# Side-chain changes in a nanobody against a Kocuria MarR regulator

The target is a MarR family transcriptional regulator from Kocuria.

Target sequence: MTTAPDTDPRSLPSDADEPGDSPSTAAGTGGAGDGVDWLSAHEETVWRRWLAVSSRIPAALSSQLQSDSGLSLQDYDVLVMLNDSESSSCRITELAGLLDWERSRMSHHLTRMEKRGLIARSAAPDDGRAQLAQLTEAGRQALAAAAPGHLGAVRRSFFDALDAQDIEDLDRITSRIARKLDIRRPDCAPID

Starting nanobody, numbered sequentially along the chain: DVQLQASGGGSVQAGGSLRLSCVASQNIVSKFEMGWYRQVPGSQRERVALIDGDKITYAGSVEGRFTISRDNAKNSIYLQMNNLKPEDSAVYYCRAKGFIAYWGQGTQVTVSS

Modelled complex:
């Protein structure tokens, strides 16, 4: 199971500059160093920008969805996961794992979505204790209505700032980090 | 809003052929993963054939008998189904997966022995 880091502004800020010791290019590993692999100033700048971008984009997308469709980003994410699965359904525990949510949070959110008619619950046929979330026709229609505007927001917030080379670089960079974090893109049902 | 319209289903004797068509309402066939799925009542949907860029894959049960193709100018995909068997009887659905997945309404194929 892989957990992608969410937007956490408490990721290690650089306080390495406070100790007052002069850096030494000749001392290498032998000085009074404590073994901390401090970020460079450039690395810190890039890291802080990554954090800022990673928090602003979901916020913009959430605002757009609410304004245009009355869906939360959480509603949308659940609807997409179900819609894109071949069975239009998913075990609730699997759905929580795929979206990196805590299980009780997922259960409460699905209860609210069910009351709105967007999903339905049922017992899993292979394990009566397990629950499935099933996409309803109303949920499918709500997603289909929301998707064009949401795509527009994704383009405005992210892709419009990038050229083709930037997209290739980003693909390479995010793939390396995702591999390090053991991030996968599984669906609720086998797809291939 | 993307809509997919599947057609070409019908009844045929075993050993016969049918050609299914799926027309998309927007210019997406060249960009999206396109595919055919089928479903028998009471069963889960089964993937039949996918086309994504240059990559084509088939379910083992239809390989050698079915051929998926596309025509970007007509914004369409096709499924040529040869040497049909009674177990090929199902509702056939086309699917387009891009930003989200879209499904057609389906077209019934019935193969009699």
């Amino acid at each position: 199971m892989t957990t992608a880091p969410d937007t956490d502004p408490r990721s290690l800020p650089s306080d390495a500059d406070e100790p007052g010791d002069s850096p030494s290019t000749a001392a290498g590993t032998g000085g009074a160093g404590d073994g901390v692999d401090w970020l460079s100033a450039h690395e810190e700048t890039v890291w802080r920008r990554w954090l800022a971008v990673s928090s602003r984009i979901p916020a913009a997308l959430s605002s757009q969805l609410q304004s245009d469709s009355g869906l939360s980003l959480q509603d949308y994410d659940v609807l997409v996961m179900l819609n894109d699965s071949e069975s239009s359904s998913c075990r609730i525990t699997e759905l929580a794992g795929l979206l990196d949510w805590e299980r009780s949070r997922m259960s409460h959110h699905l209860t609210r979505m069910e009351k709105r008619g967007l999903i339905a619950r049922s017992a899993a046929p292979d394990d009566g204790r397990a629950q499935l979330a099933q996409l309803t026709e109303a949920g499918r229609q709500a997603l289909a209505a929301a998707a064009p505007g949401h795509l527009g927001a994704v383009r405005r917030s992210f892709f419009d700032a990038l050229d083709a080379q930037d997209i290739e670089d980003l693909d390479r960079i995010t793939s390396r980090i995702a591999r390090k974090l053991d991030i996968r893109r599984p669906d609720c049902a086998p797809i291939d | 809003d993307v809509q997919l319209q599947a057609s070409g289903g019908g009844s045929v004797q075993a050993g016969g052929s049918l050609r299914l068509s799926c027309v998309a309402s927007q210019n997406i066939v060249s960009k999206f993963e396109m595919g055919w799925y089928r479903q028998v009542p009471g069963s889960q949907r089964e993937r039949v054939a996918l086309i994504d860029g240059d990559k084509i894959t088939y379910a083992g049960s239809v390989e050698g008998r079915f051929t998926i193709s596309r025509d970007n100018a007509k914004n369409s995909i096709y499924l040529q189904m040869n040497n049909l068997k009674p177990e090929d009887s199902a509702v056939y659905y086309c699917r387009a997966k891009g930003f989200i997945a879209y499904w057609g309404q389906g077209t019934q194929v019935t193969v009699s022995s």

Every structure and effect described here comes from computational prediction, and none has been measured.

## Design 1: F99L

Engineered into the template (the best design so far, initially the starting nanobody), F99L is predicted to loosen binding. Phe99, in the binder's CDR3 loop, rests against target His150, Leu151 and Val154, whereas leucine reaches only Leu151. New salt bridges from binder Arg95 and Lys97 to target Asp187 do not compensate, and binder Lys31 approaches the similarly charged target Arg155. The smaller side chain probably leaves a largely nonpolar patch uncovered.

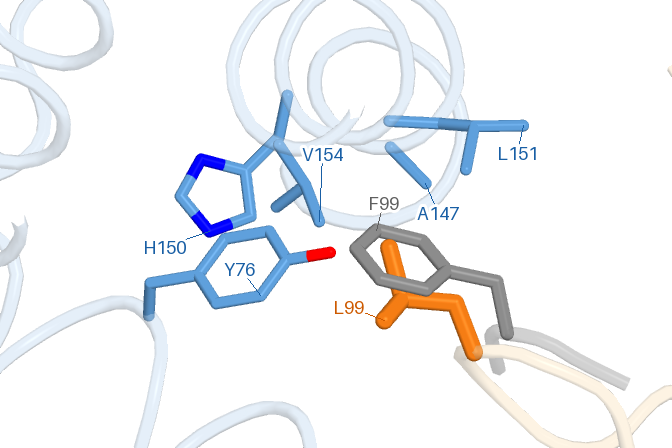
F99L near target His150, Leu151 and Val154, with the old side chain gray, the new one orange and target residues blue. These views use one predicted model apiece and draw its polar contacts as dashes; the text goes by what most predictions agree on, which may be fewer bonds.

## Design 2: L50I/I100V

Against the target, the L50I/I100V variant is predicted to perform worse than the template. Position 50, in CDR2, makes no steady contact with either side chain. In CDR3, Ile100 packs against target Leu143 and Ala147; the shorter valine keeps Ala147 and touches Val80 but loses Leu143. Reduced reach is a plausible cause, although the two changes are not separated.

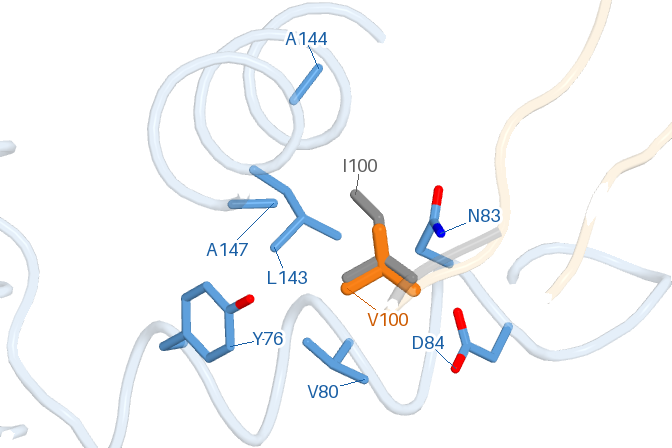
I100V near target Val80, Leu143 and Ala147.

## Design 3: S30A/L50P

Under S30A/L50P, the modelled interface becomes stronger, and this design becomes the template. Neither position 30 in CDR1 nor position 50 holds a lasting contact before or after. The gains lie in the binder's framework: Gln44 packs against target Ile191 and hydrogen-bonds to its backbone, while Arg47 packs against target Glu86. An indirect effect on the binder's shape is possible, but neither change can be credited alone.

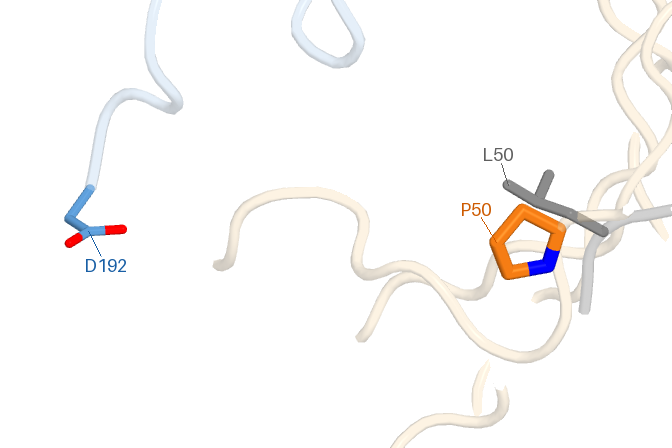
L50P with target Asp192.

## Design 4: T57E

With T57E introduced, the predicted affinity holds about steady. This CDR2 position has no stable contact with the target as threonine or glutamate, so the added negative charge appears to have no partner. The template keeps Thr57.

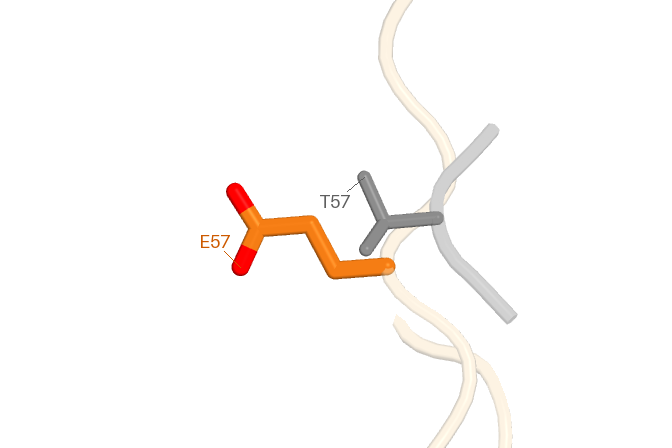
T57E, with no target residue close enough to draw.

## Design 5: F99R

F99R, compared with the template, is predicted to reduce affinity sharply. Phenylalanine covers target His150, Leu151 and Val154, but with arginine the binder has no reliable placement, so no new contacts can be described. A flexible, charged side chain is probably a poor match for this mostly hydrophobic surface.

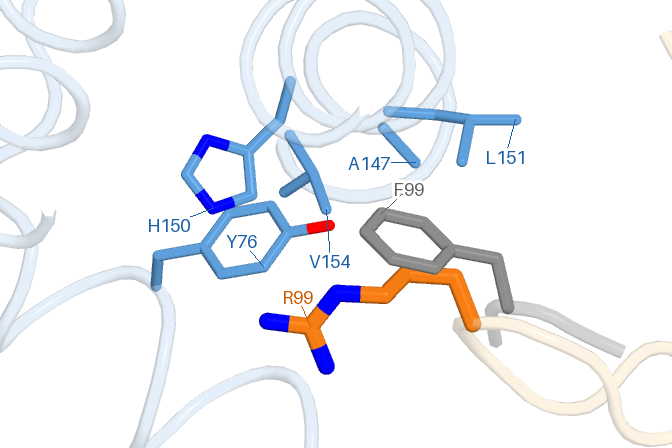
F99R near target His150, Leu151 and Val154.

## Design 6: A101P

The A101P change falls far below the template in predicted binding. The backbone of Ala101, in CDR3, hydrogen-bonds to target Asn83 and Asp84. Proline still touches Asp84 but loses these bonds, as might be expected of a residue with no amide hydrogen and a constrained backbone. The binder also shifts: its Phe99 leaves target His150, its Gln44 trades target Ile191 for Gln134, and its Glu33 nears the negative target Asp187.

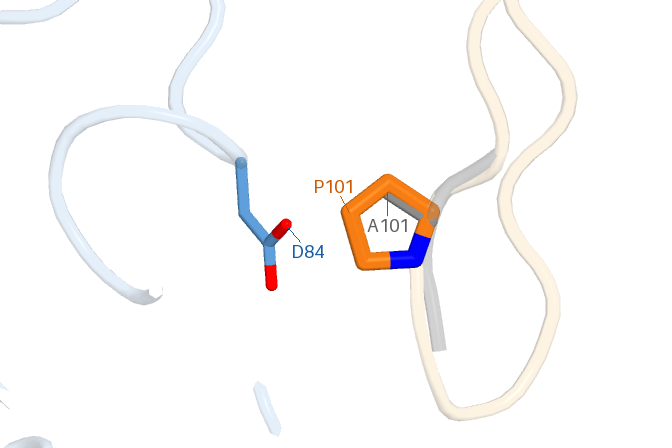
A101P near target Asp84, with the old binder laid onto the new pose.

## Design 7: I28V/D52K

Built into the template, I28V/D52K is predicted to preserve binding. Positions 28 in CDR1 and 52 in CDR2 do not engage the target in either form, which may explain why even a charge reversal is tolerated. Binder Trp103 gains a hydrogen bond to the backbone of target Asn83 without a clear overall benefit, and the template stays as it is.

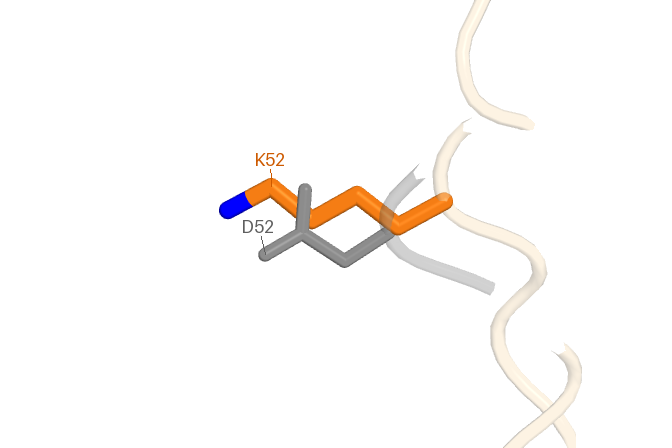
D52K, with no target residue near enough to show.

## Design 8: R95Y/I100Q

The R95Y/I100Q variant performs far worse than the template in the prediction. Arg95, in CDR3, hydrogen-bonds to the backbone of target Asp84, while tyrosine finds no steady partner. Gln100 retains target Leu143 but loses Ala147, placing a polar group at a nonpolar site. Binder Arg45 gains a salt bridge to target Glu86, but binder Gln44 releases target Ile191. Either change, or both, could account for the decline.

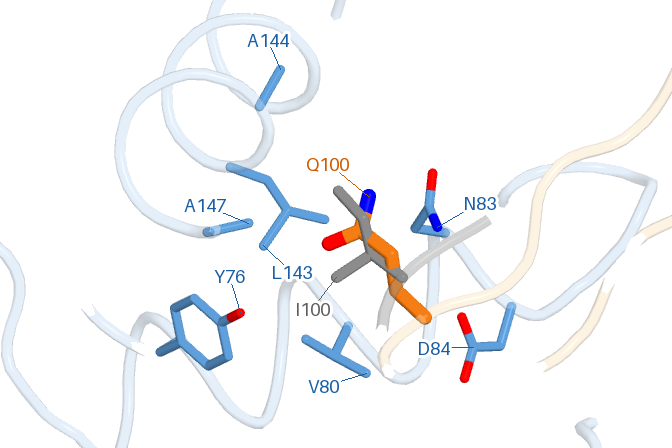
I100Q near target Val80, Leu143 and Ala147.

## Design 9: F99D/A101L

Under F99D/A101L, the computed interface becomes much weaker, and the binder's position is uncertain. Aspartate puts a short, charged group where the ring covered target His150, Leu151 and Val154. Leucine adds bulk where Ala101 lies against target Asp84 and could disturb the backbone hydrogen bonds there. Both explanations remain inferences.

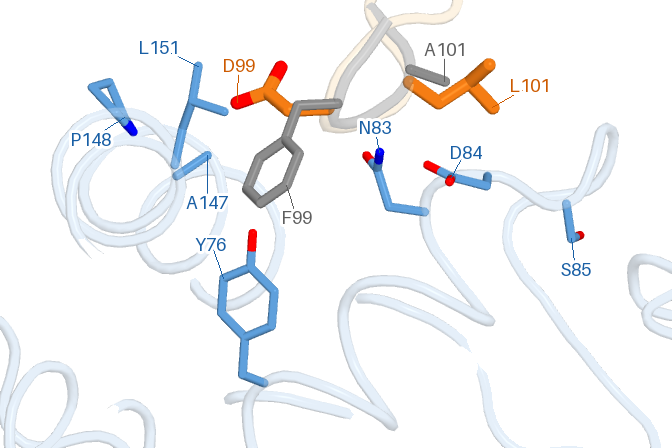
F99D/A101L laid onto the earlier design's pose, near target Asn83, Asp84 and Leu151.

## Design 10: E33P/T57E

With E33P/T57E introduced, the predicted affinity rises, and both changes enter the template. Neither Pro33 in CDR1 nor Glu57 contacts the target steadily, and nor did the residues they replace. Binder Arg45 now hydrogen-bonds to target Ser88 and the Glu86 backbone, while binder Gln44 gains packing against target Ser87 and loses its hydrogen bond to Ile191. Because T57E alone was neutral, E33P probably matters, perhaps by stiffening the binder or removing a negative charge.

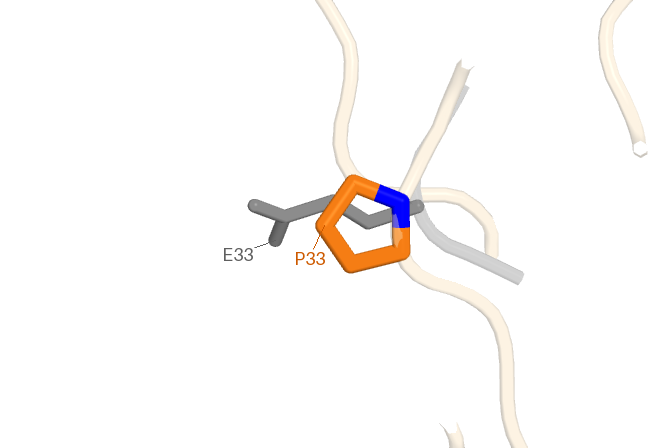
E33P, with no target residue close enough to draw.

## Design 11: F99V

Relative to the template, F99V is expected to reduce affinity greatly. Valine touches target Leu151 but misses His150 and Val154, and the neighboring binder Ile100 loses target Ala147. As with leucine, hydrophobic character alone seems insufficient without the breadth of the ring.

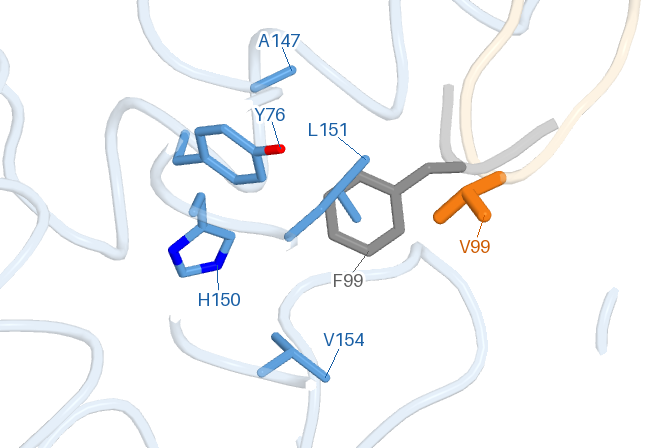
F99V near target Ala147, His150, Leu151 and Val154.

## Design 12: A30S/P33E

The pair A30S/P33E underperforms the template in predicted binding. It restores the starting residues at two CDR1 positions that lack direct contacts either way. Even so, binder Arg45 loses its hydrogen bonds to target Glu86 and Ser88, and binder Lys97, in CDR3, loses a salt bridge to target Asp84. This fits an indirect role for Ala30, Pro33 or both, and the template keeps them.

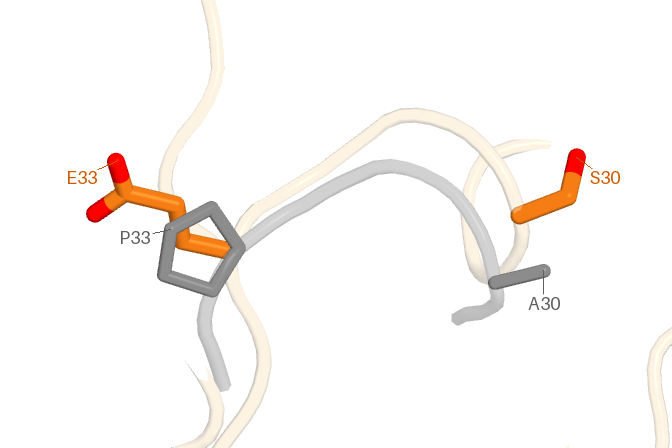
A30S/P33E, with no target residue near enough to show.

## Design 13: F99N

Placed in the template, F99N is predicted to loosen binding considerably. Of the target residues under the phenylalanine ring, asparagine keeps Leu151 and gives up His150 and Val154. Its small, polar amide is probably unsuited to covering this patch.

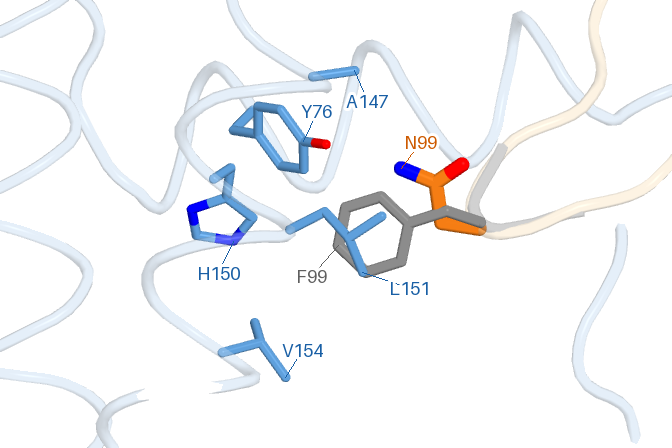
F99N near target His150, Leu151 and Val154.

## Design 14: A30S/F99D

Against the target, the A30S/F99D variant is computed to perform far worse than the template. Position 30 remains without a stable contact, while Asp99 reaches only target Leu151, losing His150 and Val154. The single changes at position 99 make aspartate the likelier cause, although a contribution from Ser30 cannot be excluded.

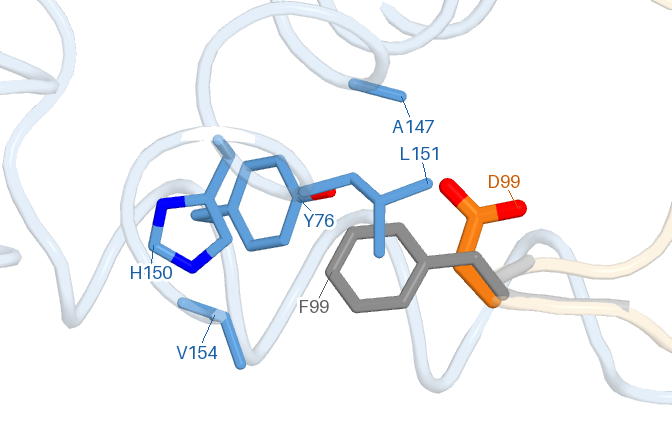
F99D near target His150, Leu151 and Val154.

## Design 15: I100S/A101L

Under I100S/A101L, the predicted interface becomes much weaker, and no dependable pose emerges. In this template, Ile100 packs against target Val80, Leu143 and Ala147, a nonpolar site that the small, polar serine would probably fill poorly. Leu101 may again crowd target Asn83 and Asp84, but it is never tested alone.

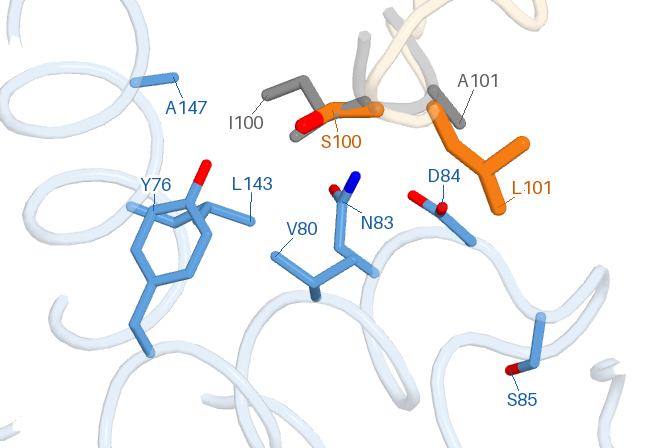
I100S/A101L laid onto the earlier design's pose, near target Val80, Asn83, Asp84, Leu143 and Ala147.

## Design 16: G53K

With G53K introduced, the modelled affinity rises, and Lys53 joins the template. Neither glycine nor lysine at this CDR2 position makes steady contact with the target. Binder Tyr37 gains a hydrogen bond to target Glu86. Binder Arg45 exchanges its bond to target Ser88 for one to the Ser85 backbone and packs against Ser87, which binder Gln44 releases. The contacts do not explain how Lys53 brings this about.

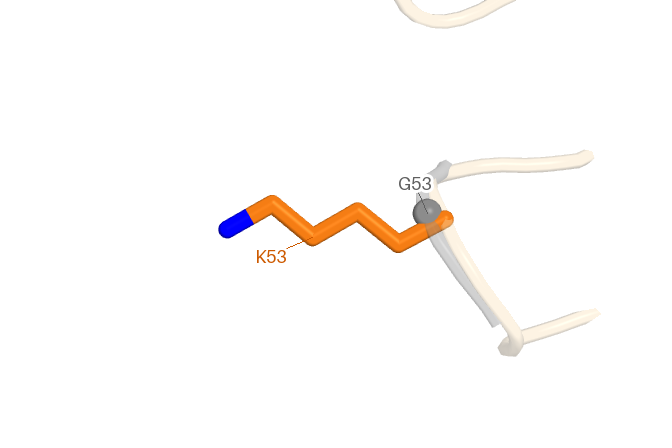
G53K, with no target residue close enough to draw.

## Design 17: P33E/F99Y

P33E/F99Y, compared with the template, is predicted to reduce affinity sharply. Tyrosine keeps the ring's contacts with target His150, Leu151 and Val154, and position 33 still has none. The losses lie elsewhere: binder Gln44 no longer hydrogen-bonds to target Ser89, nor binder Arg45 to the backbone of target Ser85 and Glu86. Design 12 also lost Arg45 bonds on restoring Glu33, so the tyrosine hydroxyl cannot be singled out as the cause.

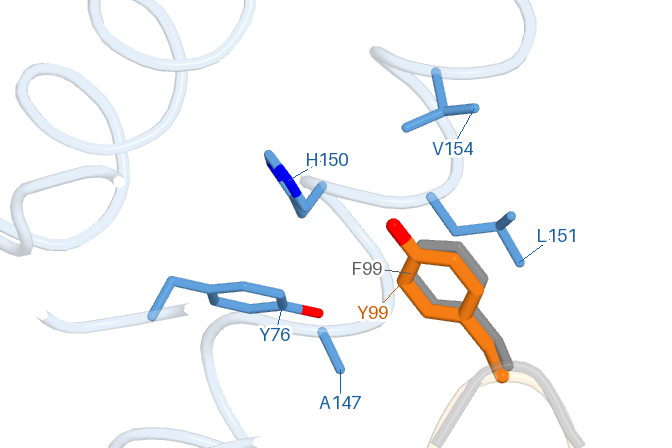
F99Y near target His150, Leu151 and Val154.

## Design 18: I100L

The I100L change ranks below the template in predicted binding. Leucine keeps target Leu143 but loses Ala147. Binder Tyr37 and Arg45 also lose their respective hydrogen bonds to target Glu86 and Ser85, although Arg45 regains one to Ser88. Leucine and isoleucine are the same size, so the position of the branch probably determines the fit.

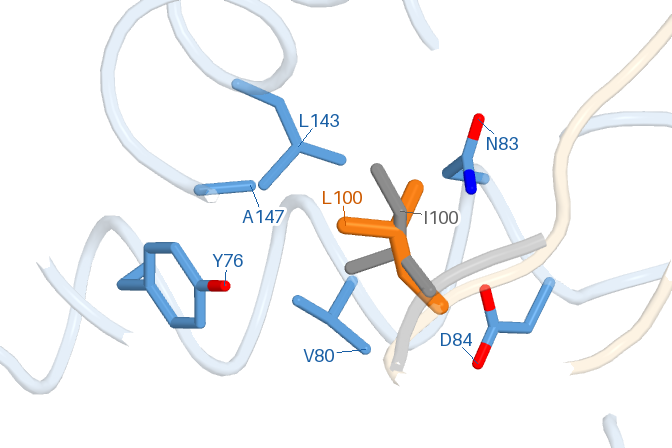
I100L near target Val80, Leu143 and Ala147.

## The resulting nanobody

The best design overall is design 16, which carries S30A/E33P/L50P/G53K/T57E. It has a confidently modelled interface and is predicted to bind far better than the starting nanobody.

Final sequence: DVQLQASGGGSVQAGGSLRLSCVASQNIVAKFPMGWYRQVPGSQRERVAPIDKDKIEYAGSVEGRFTISRDNAKNSIYLQMNNLKPEDSAVYYCRAKGFIAYWGQGTQVTVSS

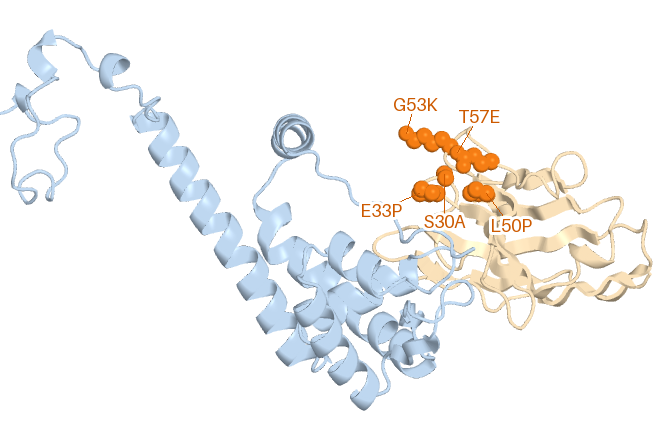
The final complex, with the target pale blue, the binder pale orange and the side chains that differ from the start as orange spheres.

## What the predictions favor

On the target's helices, the predictions favor the original CDR3. Binder Phe99 spreads a broad, nonpolar ring over target His150, Leu151 and Val154. Smaller, polar or charged replacements all fare worse, while tyrosine remains unresolved. Binder Ile100 spans target Leu143 and Ala147, and every design that changes it declines, although only leucine is tested alone. At binder position 101, the predictions favor alanine, with its backbone free to hydrogen-bond to target Asn83 and Asp84. Proline is to be avoided there, and added bulk is suspect.

From target Asn83 to Ser89, the modelled interface relies on hydrogen-bond donors and positive charge. Binder Arg95 and Lys97 engage target Asp84, and binder Trp103 bonds to the Asn83 backbone. Target Glu86 takes a salt bridge from binder Arg47 and a hydrogen bond from binder Tyr37, while binder Gln44 and Arg45 hold the surrounding loop. These framework residues are never varied, so their importance is inferred from contacts alone.

All the retained changes lie in CDR1 and CDR2, at positions without steady target contacts. The predictions therefore favor preserving the CDR3 side chains and the polar framework face, keeping Pro33 and Lys53, and seeking further gains at positions that may support the interface indirectly.